# Tuning a minibinder against a DUF4367 domain-containing protein

The target was a DUF4367 domain-containing protein from the Asgard group.

Target sequence: MISQKFPEVEGDNLERRHFKLPYDLEGDLNLVIIPFKRIQQSLVDEWTYALHPIYAQYDFLYLYEIPTLSSGYRFVSFMIDGGMRAGIPDRETRNHTITLYINKTKFKKALNINTEDTIYIMLLDKTGEIIWRTEGAVTTEKVEDLTNILINYTKQMDVK

Starting binder sequence: SFGKEDYARIMAKFKKELERLAEKNRGDAKKAAREFVDFFFRELEGIRARFFKKEAADFDADADLVRRHLYAQILGLLQ

Modelled complex:
Amino acid sequence: MISQKFPEVEGDNLERRHFKLPYDLEGDLNLVIIPFKRIQQSLVDEWTYALHPIYAQYDFLYLYEIPTLSSGYRFVSFMIDGGMRAGIPDRETRNHTITLYINKTKFKKALNINTEDTIYIMLLDKTGEIIWRTEGAVTTEKVEDLTNILINYTKQMDVK
Amino acid sequence: SFGKEDYARIMAKFKKELERLAEKNRGDAKKAAREFVDFFFRELEGIRARFFKKEAADFDADADLVRRHLYAQILGLLQ
């Protein structure tokens, strides 16, 4: 399998902190959930619920939601982000929601994303290497695959 | 292309229209917010054509998401 790197992109979280992705992501490993459409929020929520016990268990692992929009809306990003913020009462969730206003064609090409009709979930290391990815609704199989990868990661940490 | 003077002019126009709609719809913040979002997307047609021609399909794809969040932001400002 050819290794793939997460593209260098910039955005603010919903607490107005600037991130240069992937390098400013806070974990040694970082899960990112990438939605494109408002109707996809239930898919994101189901993943977040399923993943909560996993990332709560590992202090090296953070989870981010990264809503991705056209750069053409960047001039009003503070209003759009403000609307998102108004719908998220939890500060920690706002800290880990990073909005991108970018050339979506270039971004999707870099990630081999062929449709915006679903969401994408990726596990990144500190260098932005994509260790694992999936798409669509959460399933037991997808969570088990991720869990096995994280278990193997902890074994490698112990050998160090 | 889209510079600081364009931004300032557009934001002043948005502020003026929001104030007008808030006064016009005194006591109905939801109606004022809906009307402002409609105004925003009418203005966006000109902004898109002048400054962001190659992103038209992406604008259309994002429109539902943007409308929802702009409505929420404006409603919050009016309440």

All structures and effects on binding described here came from a prediction model, not from laboratory measurements.

## L70->W

The L70->W variant looked like a far worse binder in the prediction than the parent sequence, meaning the best design so far. On binder helix 3, L70 had rested against target M79. With tryptophan, the binder could not be placed reliably, perhaps because the ring was too bulky.

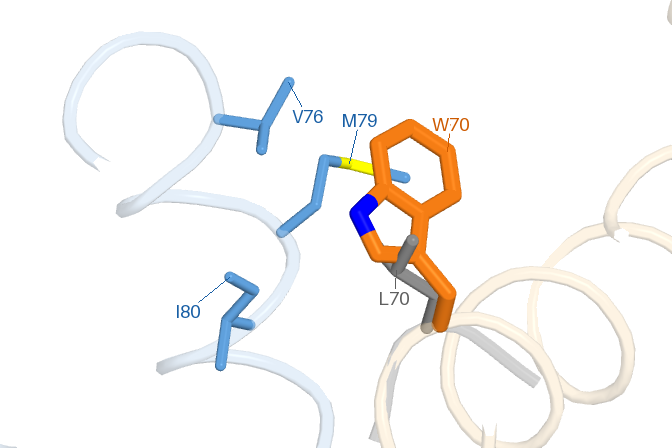
L70->W is shown near target V76, M79 and I80, with the old side chain gray, the new one orange and target residues blue. The close-ups each come from a single predicted structure, whose polar contacts are dashed; the discussion ignores those that don't recur across predictions.

## E55->S

Introducing E55->S into the binder sharply lowered its predicted affinity. The helix 3 glutamate had hydrogen-bonded to target S70, S71 and the backbone of G72. Serine only grazed S70 and G72, probably for lack of reach. Binder F14 and F36 also lost contact with target F75 and M79, respectively.

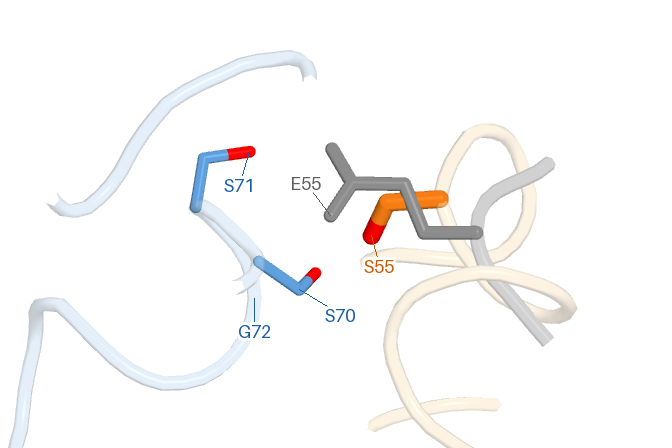
E55->S is shown with target S70, S71 and G72.

## L70->F

The L70->F variant's modelled binding fell far short of the parent sequence's. Replacing the leucine beside target M79 again left no dependable complex. Both aromatic replacements were hydrophobic, so size and shape probably mattered here.

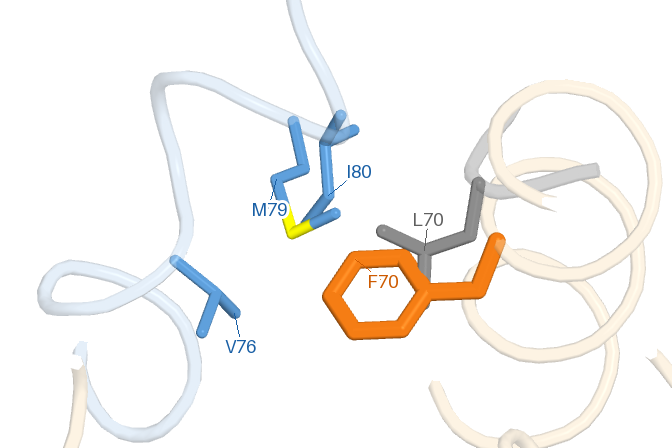
L70->F is shown with target V76, M79 and I80.

## I74->D

Basically, I74->D pushed predicted binding steeply downward. Both side chains only brushed target M79 from helix 3, so direct contacts explained little, although binder E55 lost its hydrogen bond to target S70. A charge in place of a hydrophobic residue may have disturbed the binder's own packing.

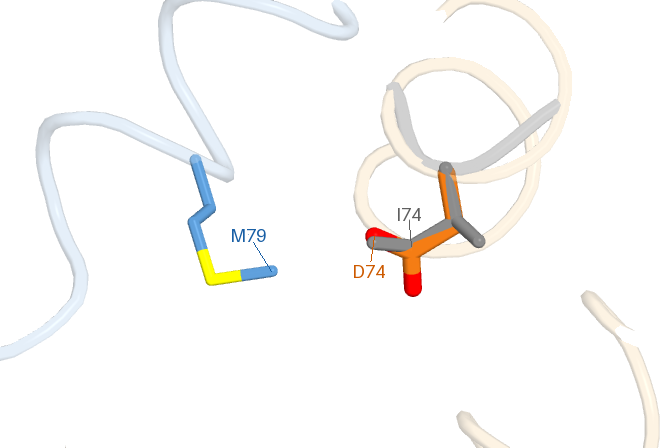
I74->D is shown with target M79.

## M11->D/D62->T

With M11->D/D62->T in place, the binder was predicted to bind much more loosely, and no trustworthy arrangement emerged. On helix 1, M11 had only skimmed target F75 and V76. On helix 3, D62 had lain against target L69 and Y73, hydrogen-bonded to the S70 backbone and formed a salt bridge with K104. Losing that network was a plausible cause, but the mutations' effects could not be separated.

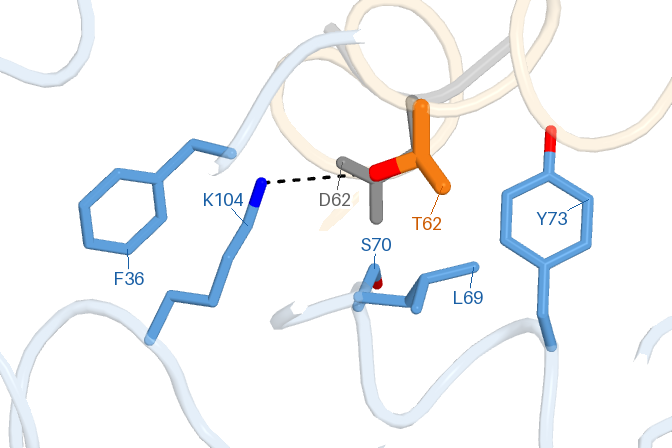
D62->T is shown with target F36, L69, S70, Y73 and K104.

## F59->D/L65->Y

The F59->D/L65->Y variant looked like a much poorer binder in the model than the parent sequence. On helix 3, F59 had covered target G72 and Y73, with a backbone hydrogen bond to the latter, whereas aspartate hardly reached them. Tyrosine kept L65's contacts with target K37, R38 and L69 and added F36, P67 and M84. Binder F14, F52 and E55 lost contacts, however. Broader packing at one position did not ensure a better design.

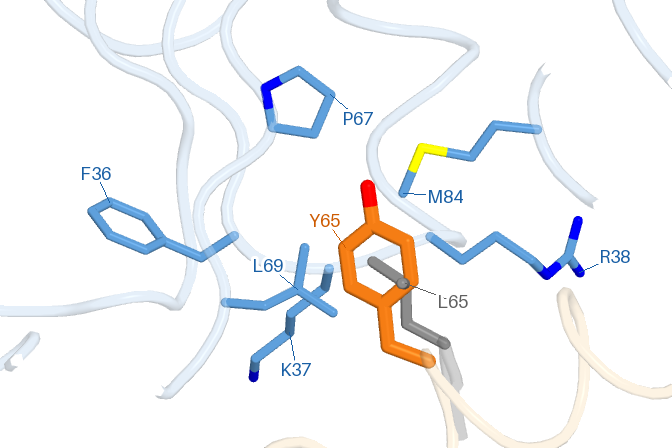
L65->Y is shown with target F36, K37, R38, P67, L69 and M84.

## Q73->Y

Introducing Q73->Y greatly raised the binder's predicted affinity. The helix 3 glutamine had touched target M79 and G82, and tyrosine kept both while reaching F78. An aromatic ring probably suited this nonpolar stretch of target helix better than an amide did. The gain came even though binder F36 left target M79 and binder E55 lost its hydrogen bond to target S70. This variant became the parent sequence.

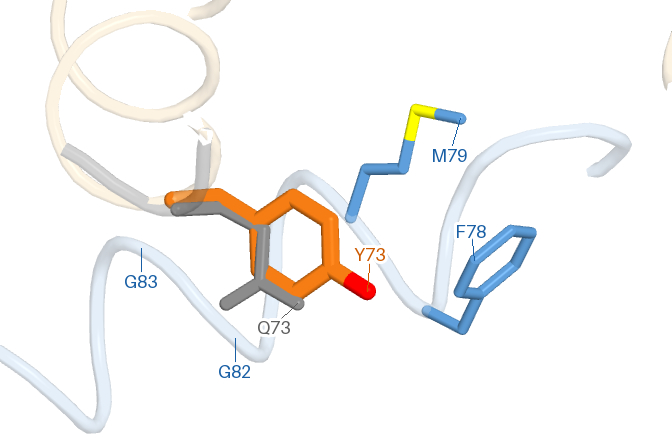
Q73->Y is shown with target F78, M79, G82 and G83.

## H69->I

The H69->I variant's computed binding badly underperformed that of the parent sequence. Isoleucine on helix 3 met the same target residues as histidine: I80, G83 and M84. Nearby, binder Y73 traded target F78 for G83, while binder A72 and F40 lost target G83 and F75, respectively. The branched side chain may have shifted how the binder sat.

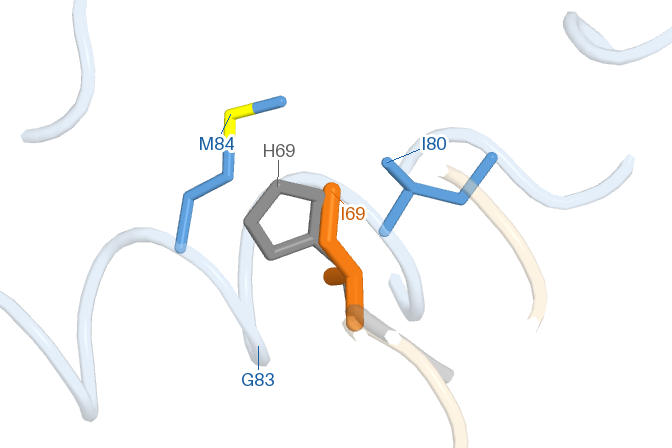
H69->I is shown with target I80, G83 and M84.

## F59->R

F59->R moved predicted binding essentially nowhere. Arginine gave up phenylalanine's contacts with target G72 and Y73 and found no lasting partner on the target. Meanwhile, binder F41 settled against target Y73 and binder R48 hydrogen-bonded to it, which may have compensated. The parent sequence kept F59.

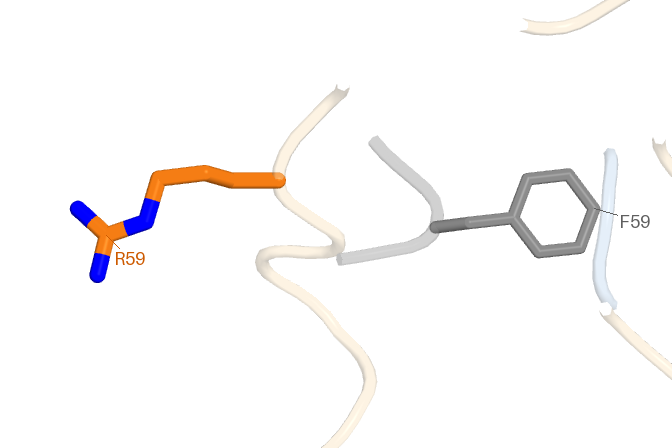
F59->R is shown with the old binder laid onto the new pose and no target residue close enough to draw.

## D62->L/V66->K

Once D62->L/V66->K was introduced, the binder was expected to hold the target far more loosely, and its placement became uncertain. Leucine removed the carboxylate that had paired with target K104. Lysine put a charge where V66, a turn along helix 3, had nestled against target Y73 and I80. Either change could have been responsible.

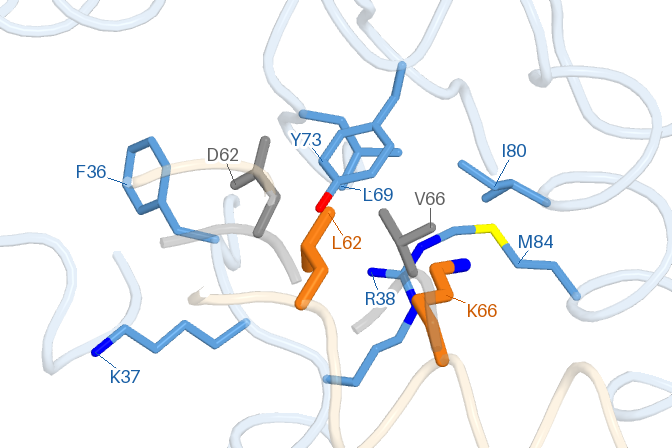
D62->L/V66->K is shown with target F36, K37, R38, L69, Y73, I80 and M84.

## F2->M

The F2->M variant looked like a better binder in the prediction than the parent sequence. This loop position touched target F75 before and after, and binder F52 now reached F75 too. Flexible methionine may have let neighboring side chains gather more closely around that ring. The mutation was carried forward.

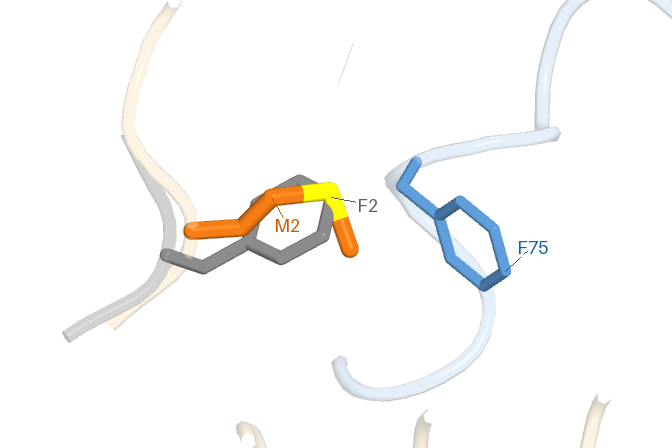
F2->M is shown with target F75.

## Y73->F

Introducing Y73->F into the binder kept its predicted affinity about level. Phenylalanine lay against target F78, M79 and G82 just as tyrosine had, suggesting that the ring mattered more than the hydroxyl. The parent sequence retained tyrosine.

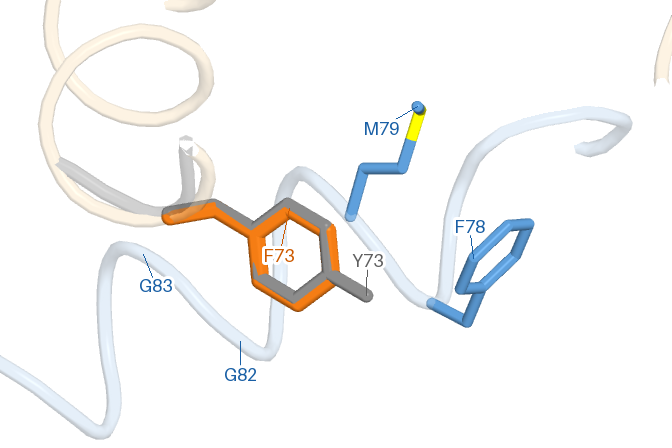
Binder Y73->F is shown with target F78, M79, G82 and G83.

## D62->L

The D62->L variant's modelled binding lagged far behind the parent sequence's, with no reliable docking arrangement. Leucine resembles aspartate in shape, but its side chain could neither hydrogen-bond to the target S70 backbone nor pair with K104. Those interactions apparently outweighed any repulsion between aspartate and nearby target E116. This mutation was enough to account for the D62->L/V66->K result, leaving the effect of V66->K unknown.

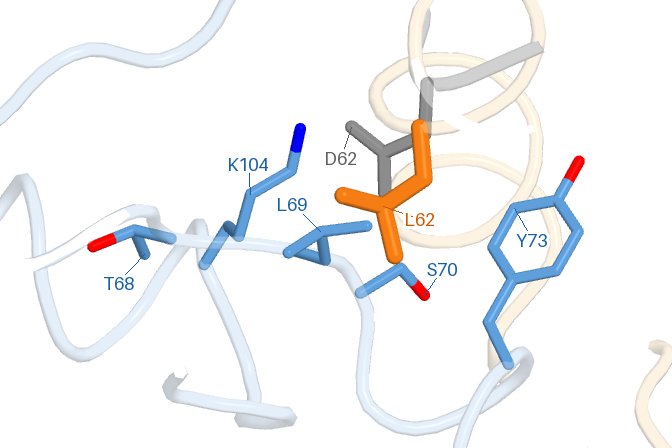
The D62->L variant is laid onto the earlier design's pose, beside target T68, L69, S70, Y73 and K104.

## R68->G

Basically, R68->G pushed predicted binding neither up nor down. The helix 3 arginine had leaned on target R38, bringing like charges together, while glycine scarcely touched it. Lost packing and relieved repulsion may have cancelled out. The mutation was not kept.

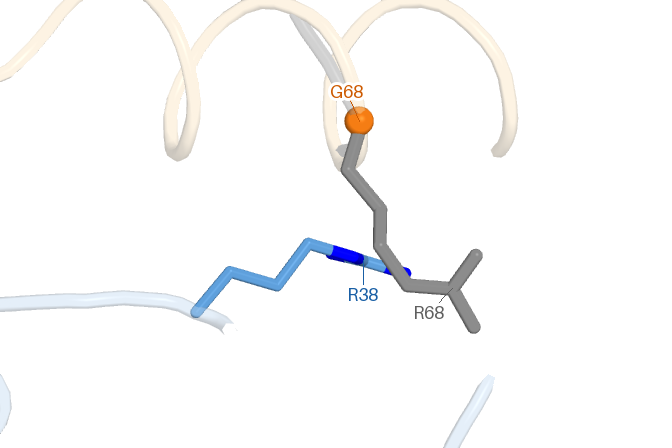
R68->G is shown with target R38.

## F36->W/F59->M

With F36->W/F59->M in place, the binder was predicted to bind more tightly. On helix 2, F36 had no longer made consistent contact with the target, but the larger tryptophan reached target M79. Binder M59 preserved the packing against target G72 and Y73, along with the backbone hydrogen bond. Binder E55 exchanged its hydrogen bond to target S71 for packing against G72. Neither mutation could be credited alone, and both entered the parent sequence.

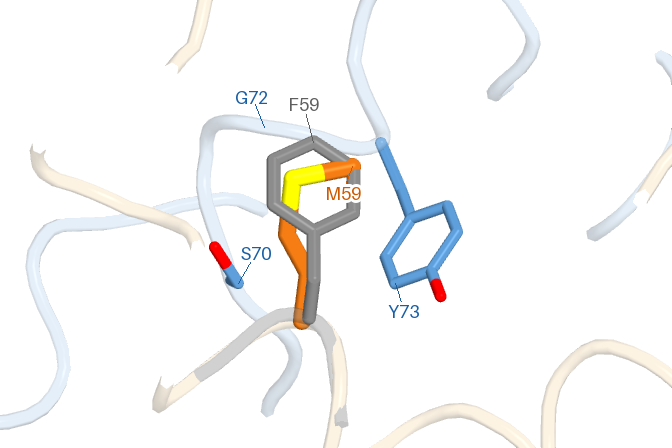
F59->M is shown with target S70, G72 and Y73.

## M2->I

The M2->I variant looked neither better nor worse in the model than the parent sequence. Isoleucine maintained the contact with target F75, suggesting that either nonaromatic hydrophobic side chain could serve here. Methionine stayed.

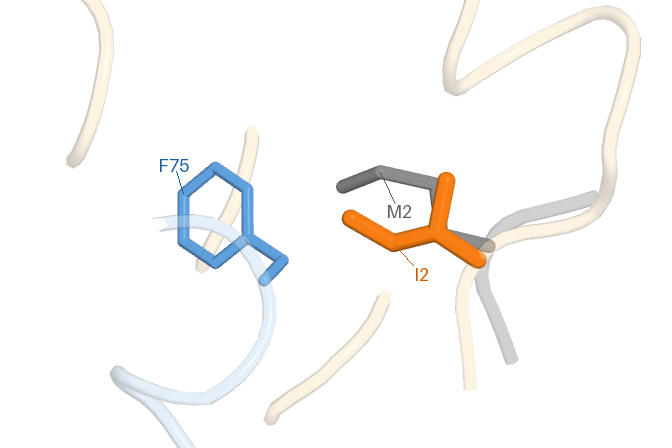
M2->I is shown with target F75.

## F14->V/I47->K

Introducing F14->V/I47->K left the binder's computed affinity about unchanged. F14 on helix 1 and I47 on helix 2 had both pressed against target F75, and neither replacement engaged the target consistently. New contacts from binder M11 to target V76 and from binder F41 to target Y73 may have offset the loss. The pair was not carried forward.

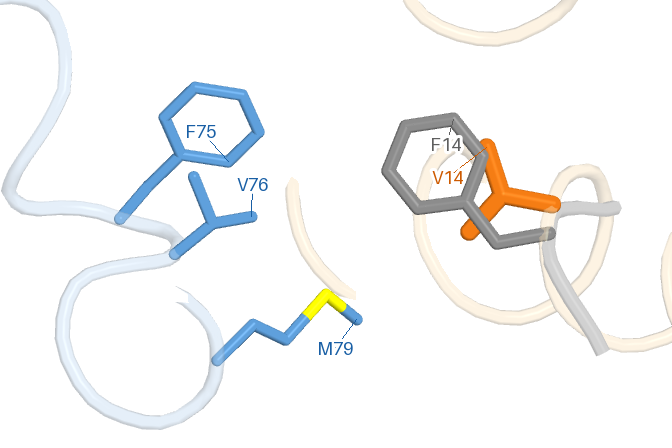
F14->V is shown with target F75, V76 and M79.

## The final design

The best design combined F2->M/F36->W/F59->M/Q73->Y. It was predicted to bind far better than the starting sequence, and its interface was modelled with confidence.

Final binder sequence: SMGKEDYARIMAKFKKELERLAEKNRGDAKKAAREWVDFFFRELEGIRARFFKKEAADMDADADLVRRHLYAYILGLLQ

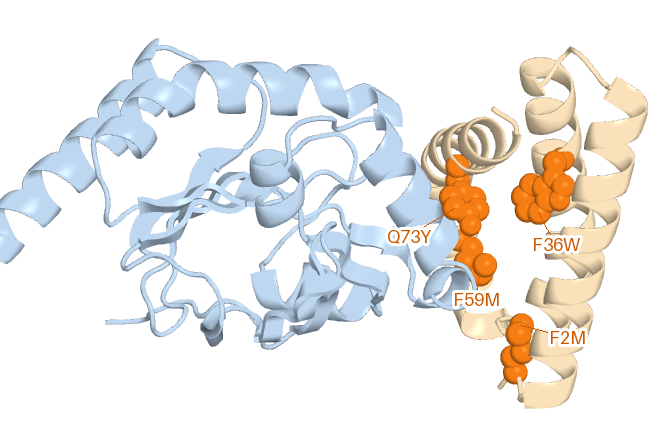
The final complex is shown with the target pale blue, the binder pale orange and the side chains that differ from the start as orange spheres.

## What this target wants from a binder

The predictions favored broad hydrophobic coverage of target F75, F78 and M79. The clearest gain came from an aromatic ring at binder position 73, where tyrosine and phenylalanine served equally. Methionine or isoleucine suited position 2, beside target F75, and binder W36 and M59 were favored as a pair.

They also favored keeping acidic residues on binder helix 3. D62 linked the target S70 backbone and K104, and every variant lacking it fared far worse. Glutamate was strongly preferred to serine at position 55, although its original hydrogen bonds were absent from the final design.

The binder changes to avoid, according to the predictions, were large aromatics in place of L70, isoleucine in place of H69 and aspartate in place of I74. F59->D/L65->Y was also disfavored as a pair. F59->R, R68->G and F14->V/I47->K were tolerated despite losing contacts, so touching the target did not by itself make a residue essential.